# Binding an acidic face of the glycine cleavage H protein

How do you bind a surface that mixes negative charge with exposed hydrophobic side chains? Our target, the glycine cleavage system H protein from an Actinomycetota bacterium, sets glutamates among tyrosine, leucine and valine on its strands and loops. A binder has to cover the nonpolar groups while compensating any carboxylate it takes away from water.

Here is the target: MIKYTETYEYIIVDGNVGTVGISGEASDKLGEIYLVELPEIGKSFAKGQEAAVIESVKSAADVYCPVGGNVIEINSALETKPELVSNSPLEDGWLFKIEIADTSELAELMDREEFKKHLNEES

And here is our starting design, a 91-residue minibinder: NEPPMSSDLKREALRAVRVAFRAMLESGNEKVMDAIIDKLVKYLKKKFGVHKKELKRIVRKRLKALAEFFKDNPLIQKFLRKLNKKVEEIQ

Structure prediction before any mutation:
């Protein structure tokens, strides 16, 4: 299952584990990414809390945690290959994984079709 | 022994470095380089000086990553060398 936020993050859900990244639209807006600041494993975040930062030549972006959870894994490849976020946002460019604290918060997020409509309405 | 640096304090210190680096990158002007560096170093020393060993470690790692990405930019290389030297001198 995949869900999206109004700020263009995604979460891919398998059981109570969510894999968090930014959508292809978000990565396209950022341009050339040179740095990703990932959260510490073991740190907990609330829904909508700043958890990571992406720096590009054009701008910086905060990554907001899509639902509350505890960080259980980070994508350490991004330390040396931050471009994966733009080159492969949904596959190799994931940011971090959380153990979801309250799965009912997923119902507040958009599915793929709702996200596509959100993108068109924001233009 | 210095007190541990919480993850929130590390994030705050690295945010200050990011803001200063972005200011230098956007200016592209060597004339403001020392002012940007001096302002950042004063802030880091004042706020994180009791954590100086860990502060130096996290900043060094950040500056190394930036130096690799911007390896073909002589102005940025000069900025990063000067900033690293000043941070390493924090007592």

The binder meets the target with its helices 1 and 3. Each mutant is compared with the parent, meaning the best design so far, and mutations always refer to the binder. Every structure and binding outcome here is a computational prediction, and none comes from an assay.

## Helices 1 and 3 against the strands

We begin with F69L, and the binder carrying it is predicted to be severely impaired relative to the parent. F69, on helix 3, rests against the target's E32, Y34 and V57. With leucine, the complex can't be modelled confidently. Presumably a smaller, branched side chain cannot cover what the flat ring does.

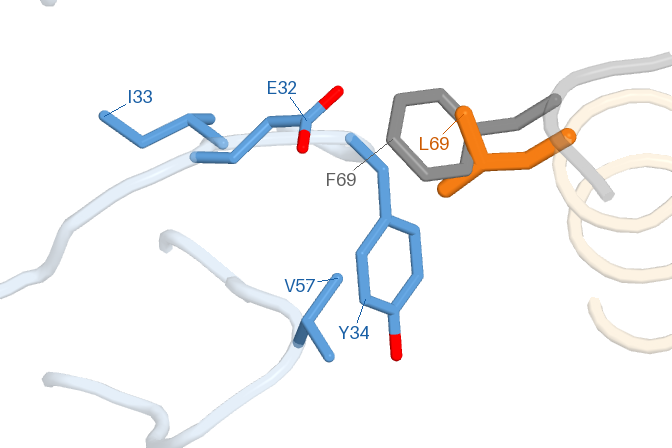
F69L near target E32, Y34 and V57, with the old side chain gray, the new one orange and target residues blue. Dashes in these pictures mark polar contacts in a single prediction; the text follows the consensus of the predictions, so the two can differ.

The R18K mutant's affinity is estimated to be lower than the parent's. On helix 1, R18 forms salt bridges with the target's E37 and E55 and lies against V53 and E55. Lysine keeps the charge, yet yields no reliable pose, so positive charge alone seems insufficient here.

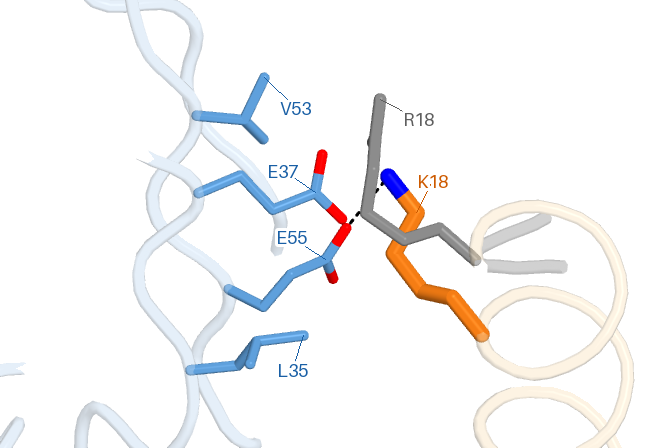
R18K with target L35, E37, V53 and E55.

On helix 3, R62N weakens predicted binding. The arginine lies along the target's L35 and E37 and pairs with the E37 carboxylate. Asparagine, short and neutral, only grazes L35. The binder's R11 picks up E37, apparently without making up the loss.

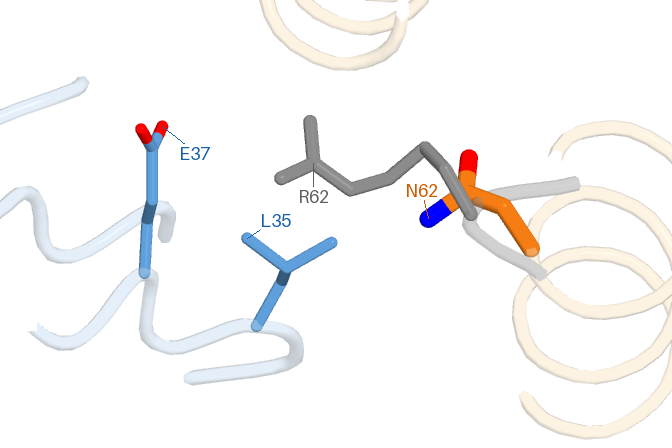
R62N beside target L35 and E37.

Carrying R18S, the binder is predicted to bind about as well as the parent. Serine gives up the arginine's salt bridges and packing but hydrogen-bonds to the target's E37. Meanwhile the binder's R15 takes up target E37 and V53, which may compensate. Why lysine gets no such rescue is unclear. We keep R18.

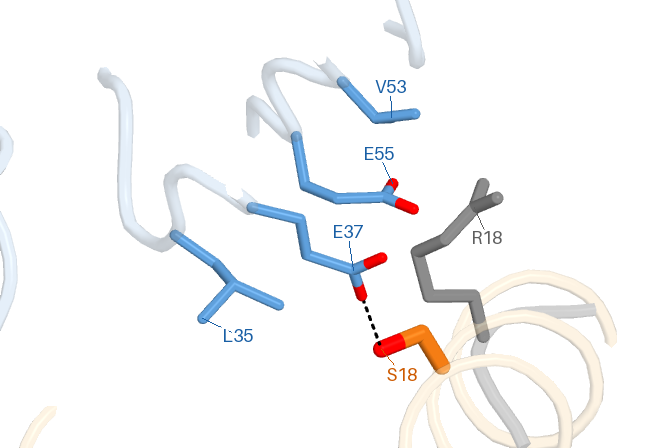
R18S with target L35, E37, V53 and E55.

For R22P, estimated affinity falls below the parent's. R22 reaches from helix 1 to hydrogen-bond with the target's Y34 and the backbone of S56 and V57, pair with E55 and touch S59. Proline makes no lasting contact and tends to disrupt helices. The pose shifts, and binder S7 and D8 let go of target E40 and K43.

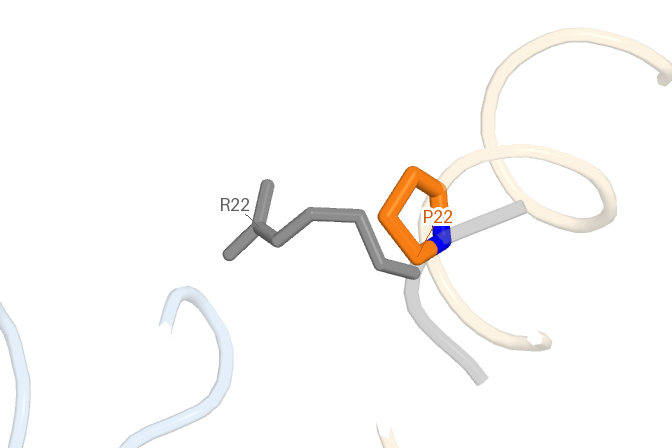
R22P, with the old binder laid onto the new pose and no target residue close enough to draw.

## Around the target's Y34

Next door on helix 1, F21R sharply weakens predicted binding. F21 packs against the target's Y34, and with arginine no dependable pose emerges. The target may be acidic, but this spot probably calls for a nonpolar surface against the tyrosine ring.

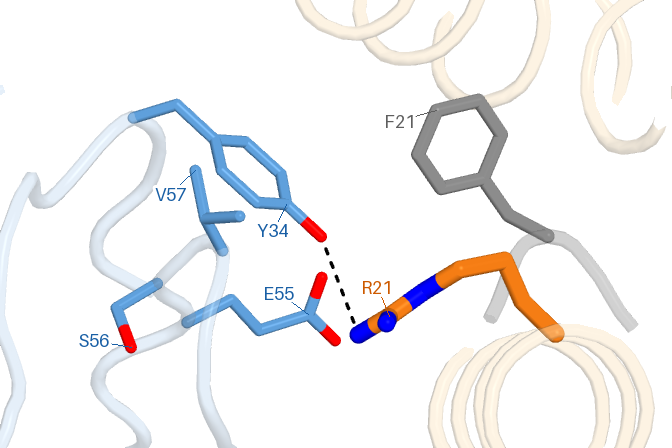
F21R with target Y34, E55, S56 and V57.

With R22Q, the binder is expected to be badly impaired compared with the parent. Glutamine can donate hydrogen bonds, but it is shorter than arginine and neutral, and the model finds no convincing complex. Together with proline, it suggests that spanning the target's Y34, E55 and nearby backbone takes a guanidinium group.

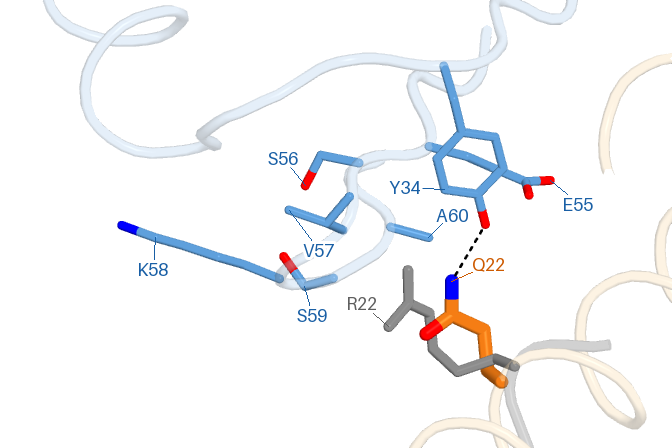
R22Q beside target Y34 and the stretch from E55 to A60.

The affinity of F70Q is estimated to be close to the parent's. F70, on helix 3, also leans on the target's Y34, whereas glutamine holds no consistent contact. The binder adopts a different pose, though, so we can't conclude that the ring is dispensable in the original one. The parent stays.

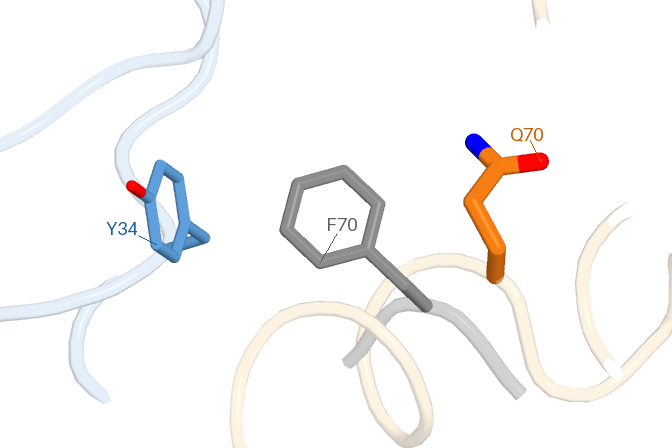
F70Q and target Y34.

Back at the preceding position, F69I greatly weakens predicted binding. Like leucine, isoleucine gives no trustworthy pose in place of the ring's packing on target E32, Y34 and V57. Both replacements are hydrophobic, so we infer that the ring's size and shape matter.

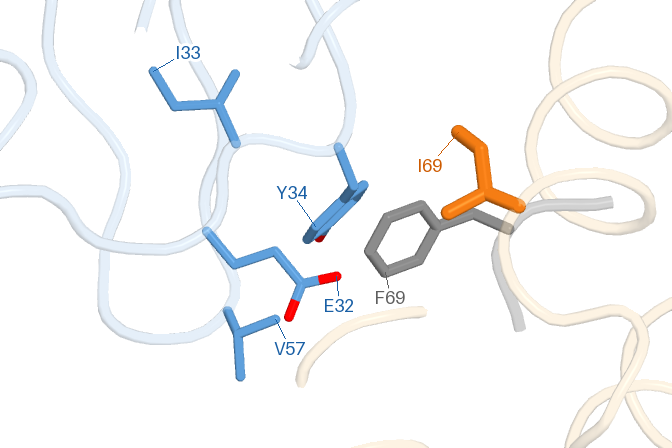
F69I with target E32, I33, Y34 and V57.

## Along the target's Y34, L35 and E55

Carrying R62F, the binder is predicted to bind less well than the parent. Phenylalanine still packs against the target's L35 but cannot pair with E37. Binder R11 again takes up that glutamate, while binder D8 leaves target K43 and ends up near the like-charged E40. Asparagine and phenylalanine both point to a need for positive charge at this position.

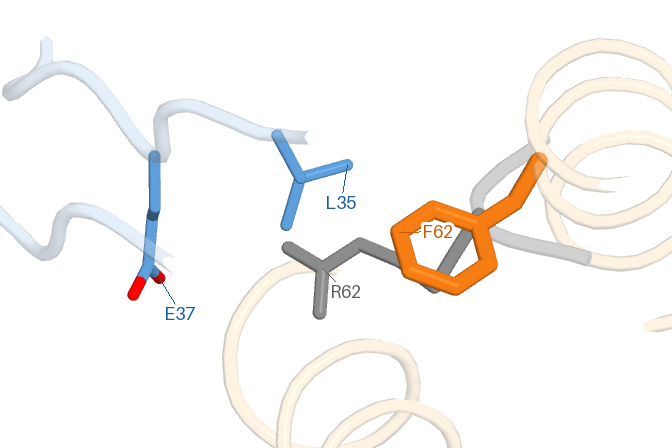
R62F beside target L35 and E37.

F70V has an estimated affinity far below the parent's. The phenylalanine's contact with target Y34 gives way to a complex that can't be placed with confidence. Valine is small and a poor helix former, which may contribute, but the contacts don't explain why glutamine fares so much better.

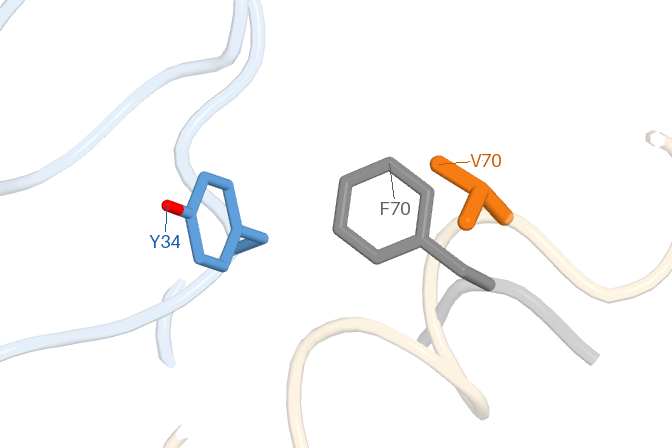
F70V and target Y34.

Also on helix 3, A65R strengthens predicted binding. Alanine has no persistent contact, while arginine is long enough to lie against the target's L35. The salt bridges rearrange too, with target E55 passing from binder R18 and R22 to R62. The added packing, and extra positive charge near an acidic surface, may explain the gain. This mutant becomes the parent.

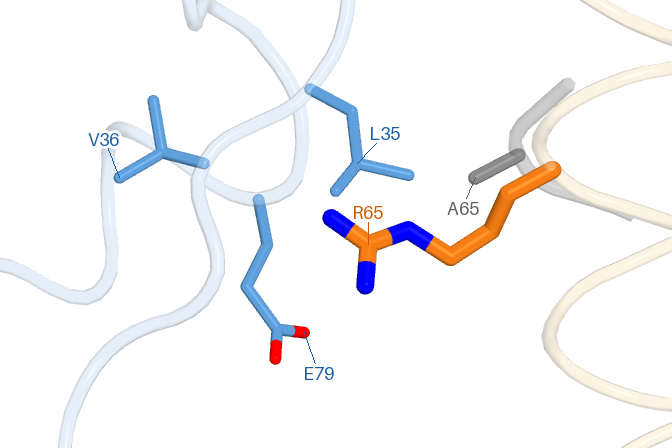
A65R with target L35, V36 and E79.

With R22L added, the binder is predicted to be greatly impaired relative to this new parent. Here R22 hydrogen-bonds to the target's Y34 and the backbone of S56, V57 and K58. Leucine's side chain cannot do that, and no credible pose results. Since this parent already lacks R22's salt bridge to target E55, the hydrogen bonds probably matter in their own right.

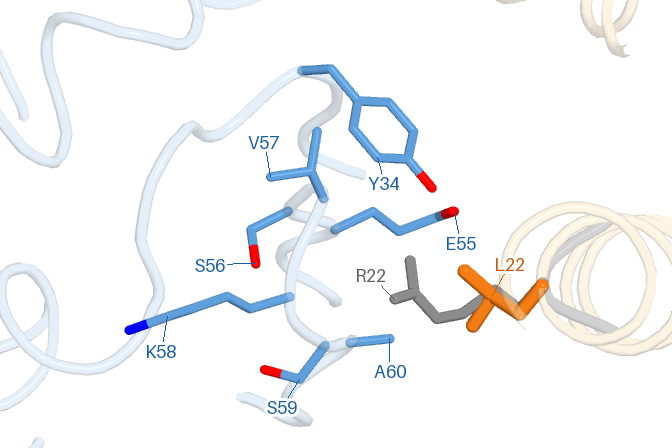
R22L laid onto the earlier design's pose, with target Y34 and E55 through A60.

The L66Y mutant's affinity is estimated to be much higher than the parent's. Leucine, on helix 3, touches only the target's Y34. Tyrosine packs against Y34, L35 and E55, and hydrogen-bonds to E55. A ring with a polar tip seems well suited to a patch that is part hydrocarbon and part carboxylate, even though the salt bridge from binder R15 to target E50 is lost. We carry L66Y forward with A65R.

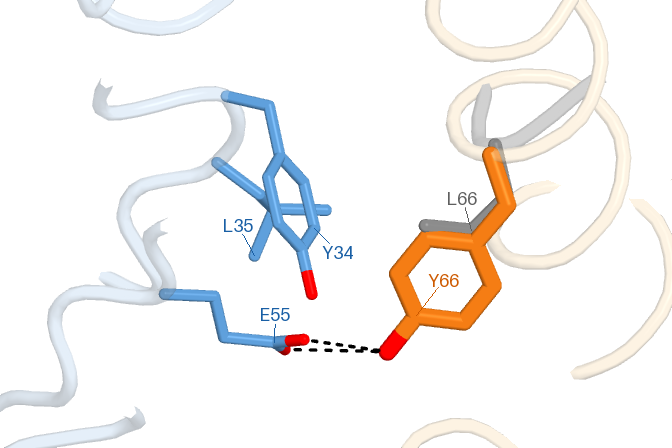
L66Y with target Y34, L35 and E55.

## The N-terminal end and the earlier part of helix 3

Early in helix 1, R11Y weakens predicted binding. R11 sits near the target's like-charged K43 and hydrogen-bonds to the backbone of E50. Tyrosine removes that apparent repulsion, packs against target E37 and hydrogen-bonds to E50, so the contacts don't readily explain the loss. Perhaps a positive charge among these glutamates outweighs one unfavorable neighbor.

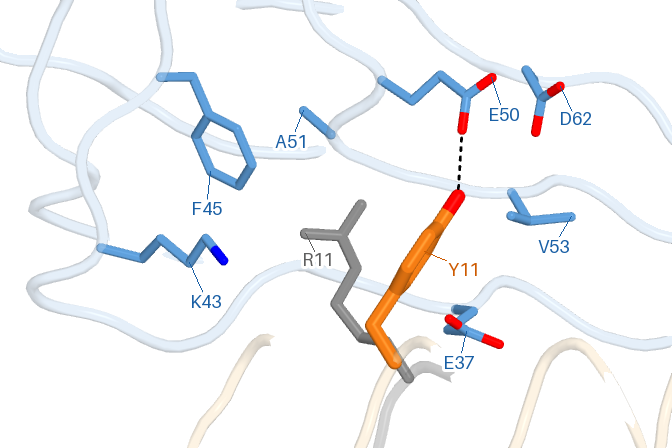
R11Y with target residues including E37, K43 and E50.

Carrying S6T, the binder is essentially unchanged from the parent in predicted binding. Neither serine nor threonine at this loop position stays in touch with the target, so the extra methyl group likely has nothing to act on. S6 stays.

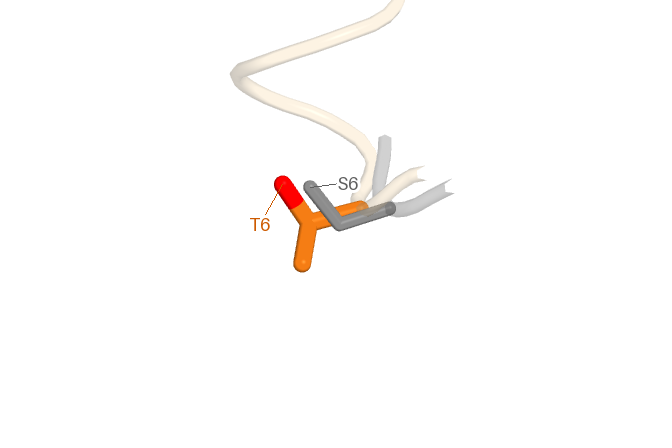
S6T, with no target residue close enough to draw.

For E54K, estimated affinity is about the same as the parent's. This reverses a charge on helix 3, but neither side chain engages the target. Binder R22 regains a hydrogen bond to the backbone of target V57, with no evident benefit. Adding positive charge just anywhere seems not to be enough, and we keep E54.

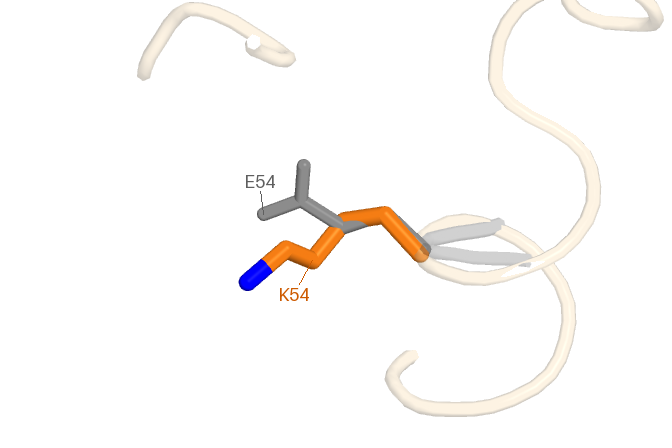
E54K, with no target residue near enough to be shown.

## The interface as a whole

The best design is A65R+L66Y. It is predicted to bind far better than the starting design, and its interface is modelled with confidence.

Here is its sequence: NEPPMSSDLKREALRAVRVAFRAMLESGNEKVMDAIIDKLVKYLKKKFGVHKKELKRIVRKRLKRYAEFFKDNPLIQKFLRKLNKKVEEIQ

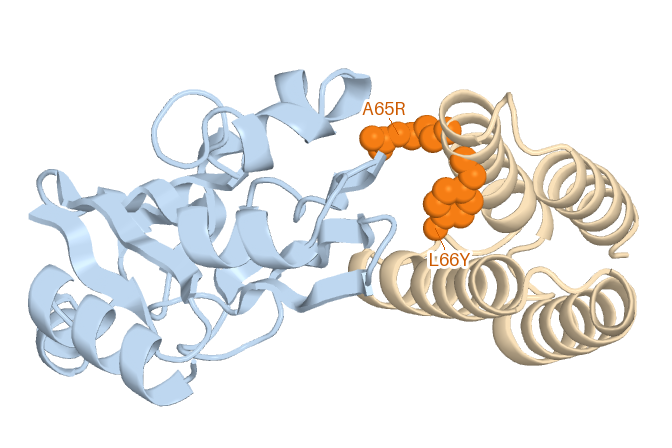
The final complex, with the target pale blue, the binder pale orange and the side chains that differ from the start as orange spheres.

So what does this target want? The predictions favor aromatic rings gathered around its Y34: phenylalanine at binder positions 21 and 69, and tyrosine at 66, where the hydroxyl also reaches the target's E55. Phenylalanine is the safer choice at 70 too, since glutamine matches it only in a different pose.

Around those rings, the predictions favor well-placed arginines. Binder R22 hydrogen-bonds to the target's Y34 and S56 backbone, R62 pairs with E37 and E55, and R65 lies against L35 and, in this final model, reaches E79. Binder R11 is preferred over tyrosine despite the nearby target K43, while position 18 accepts arginine or serine.

What they disfavor is trading the rings at 69 and 70 for aliphatic side chains, putting arginine at 21 or lysine at 18, and replacing the arginine at 22 or 62 with a neutral residue. Mutations at 6 and 54, out of contact with the target, are expected to do little.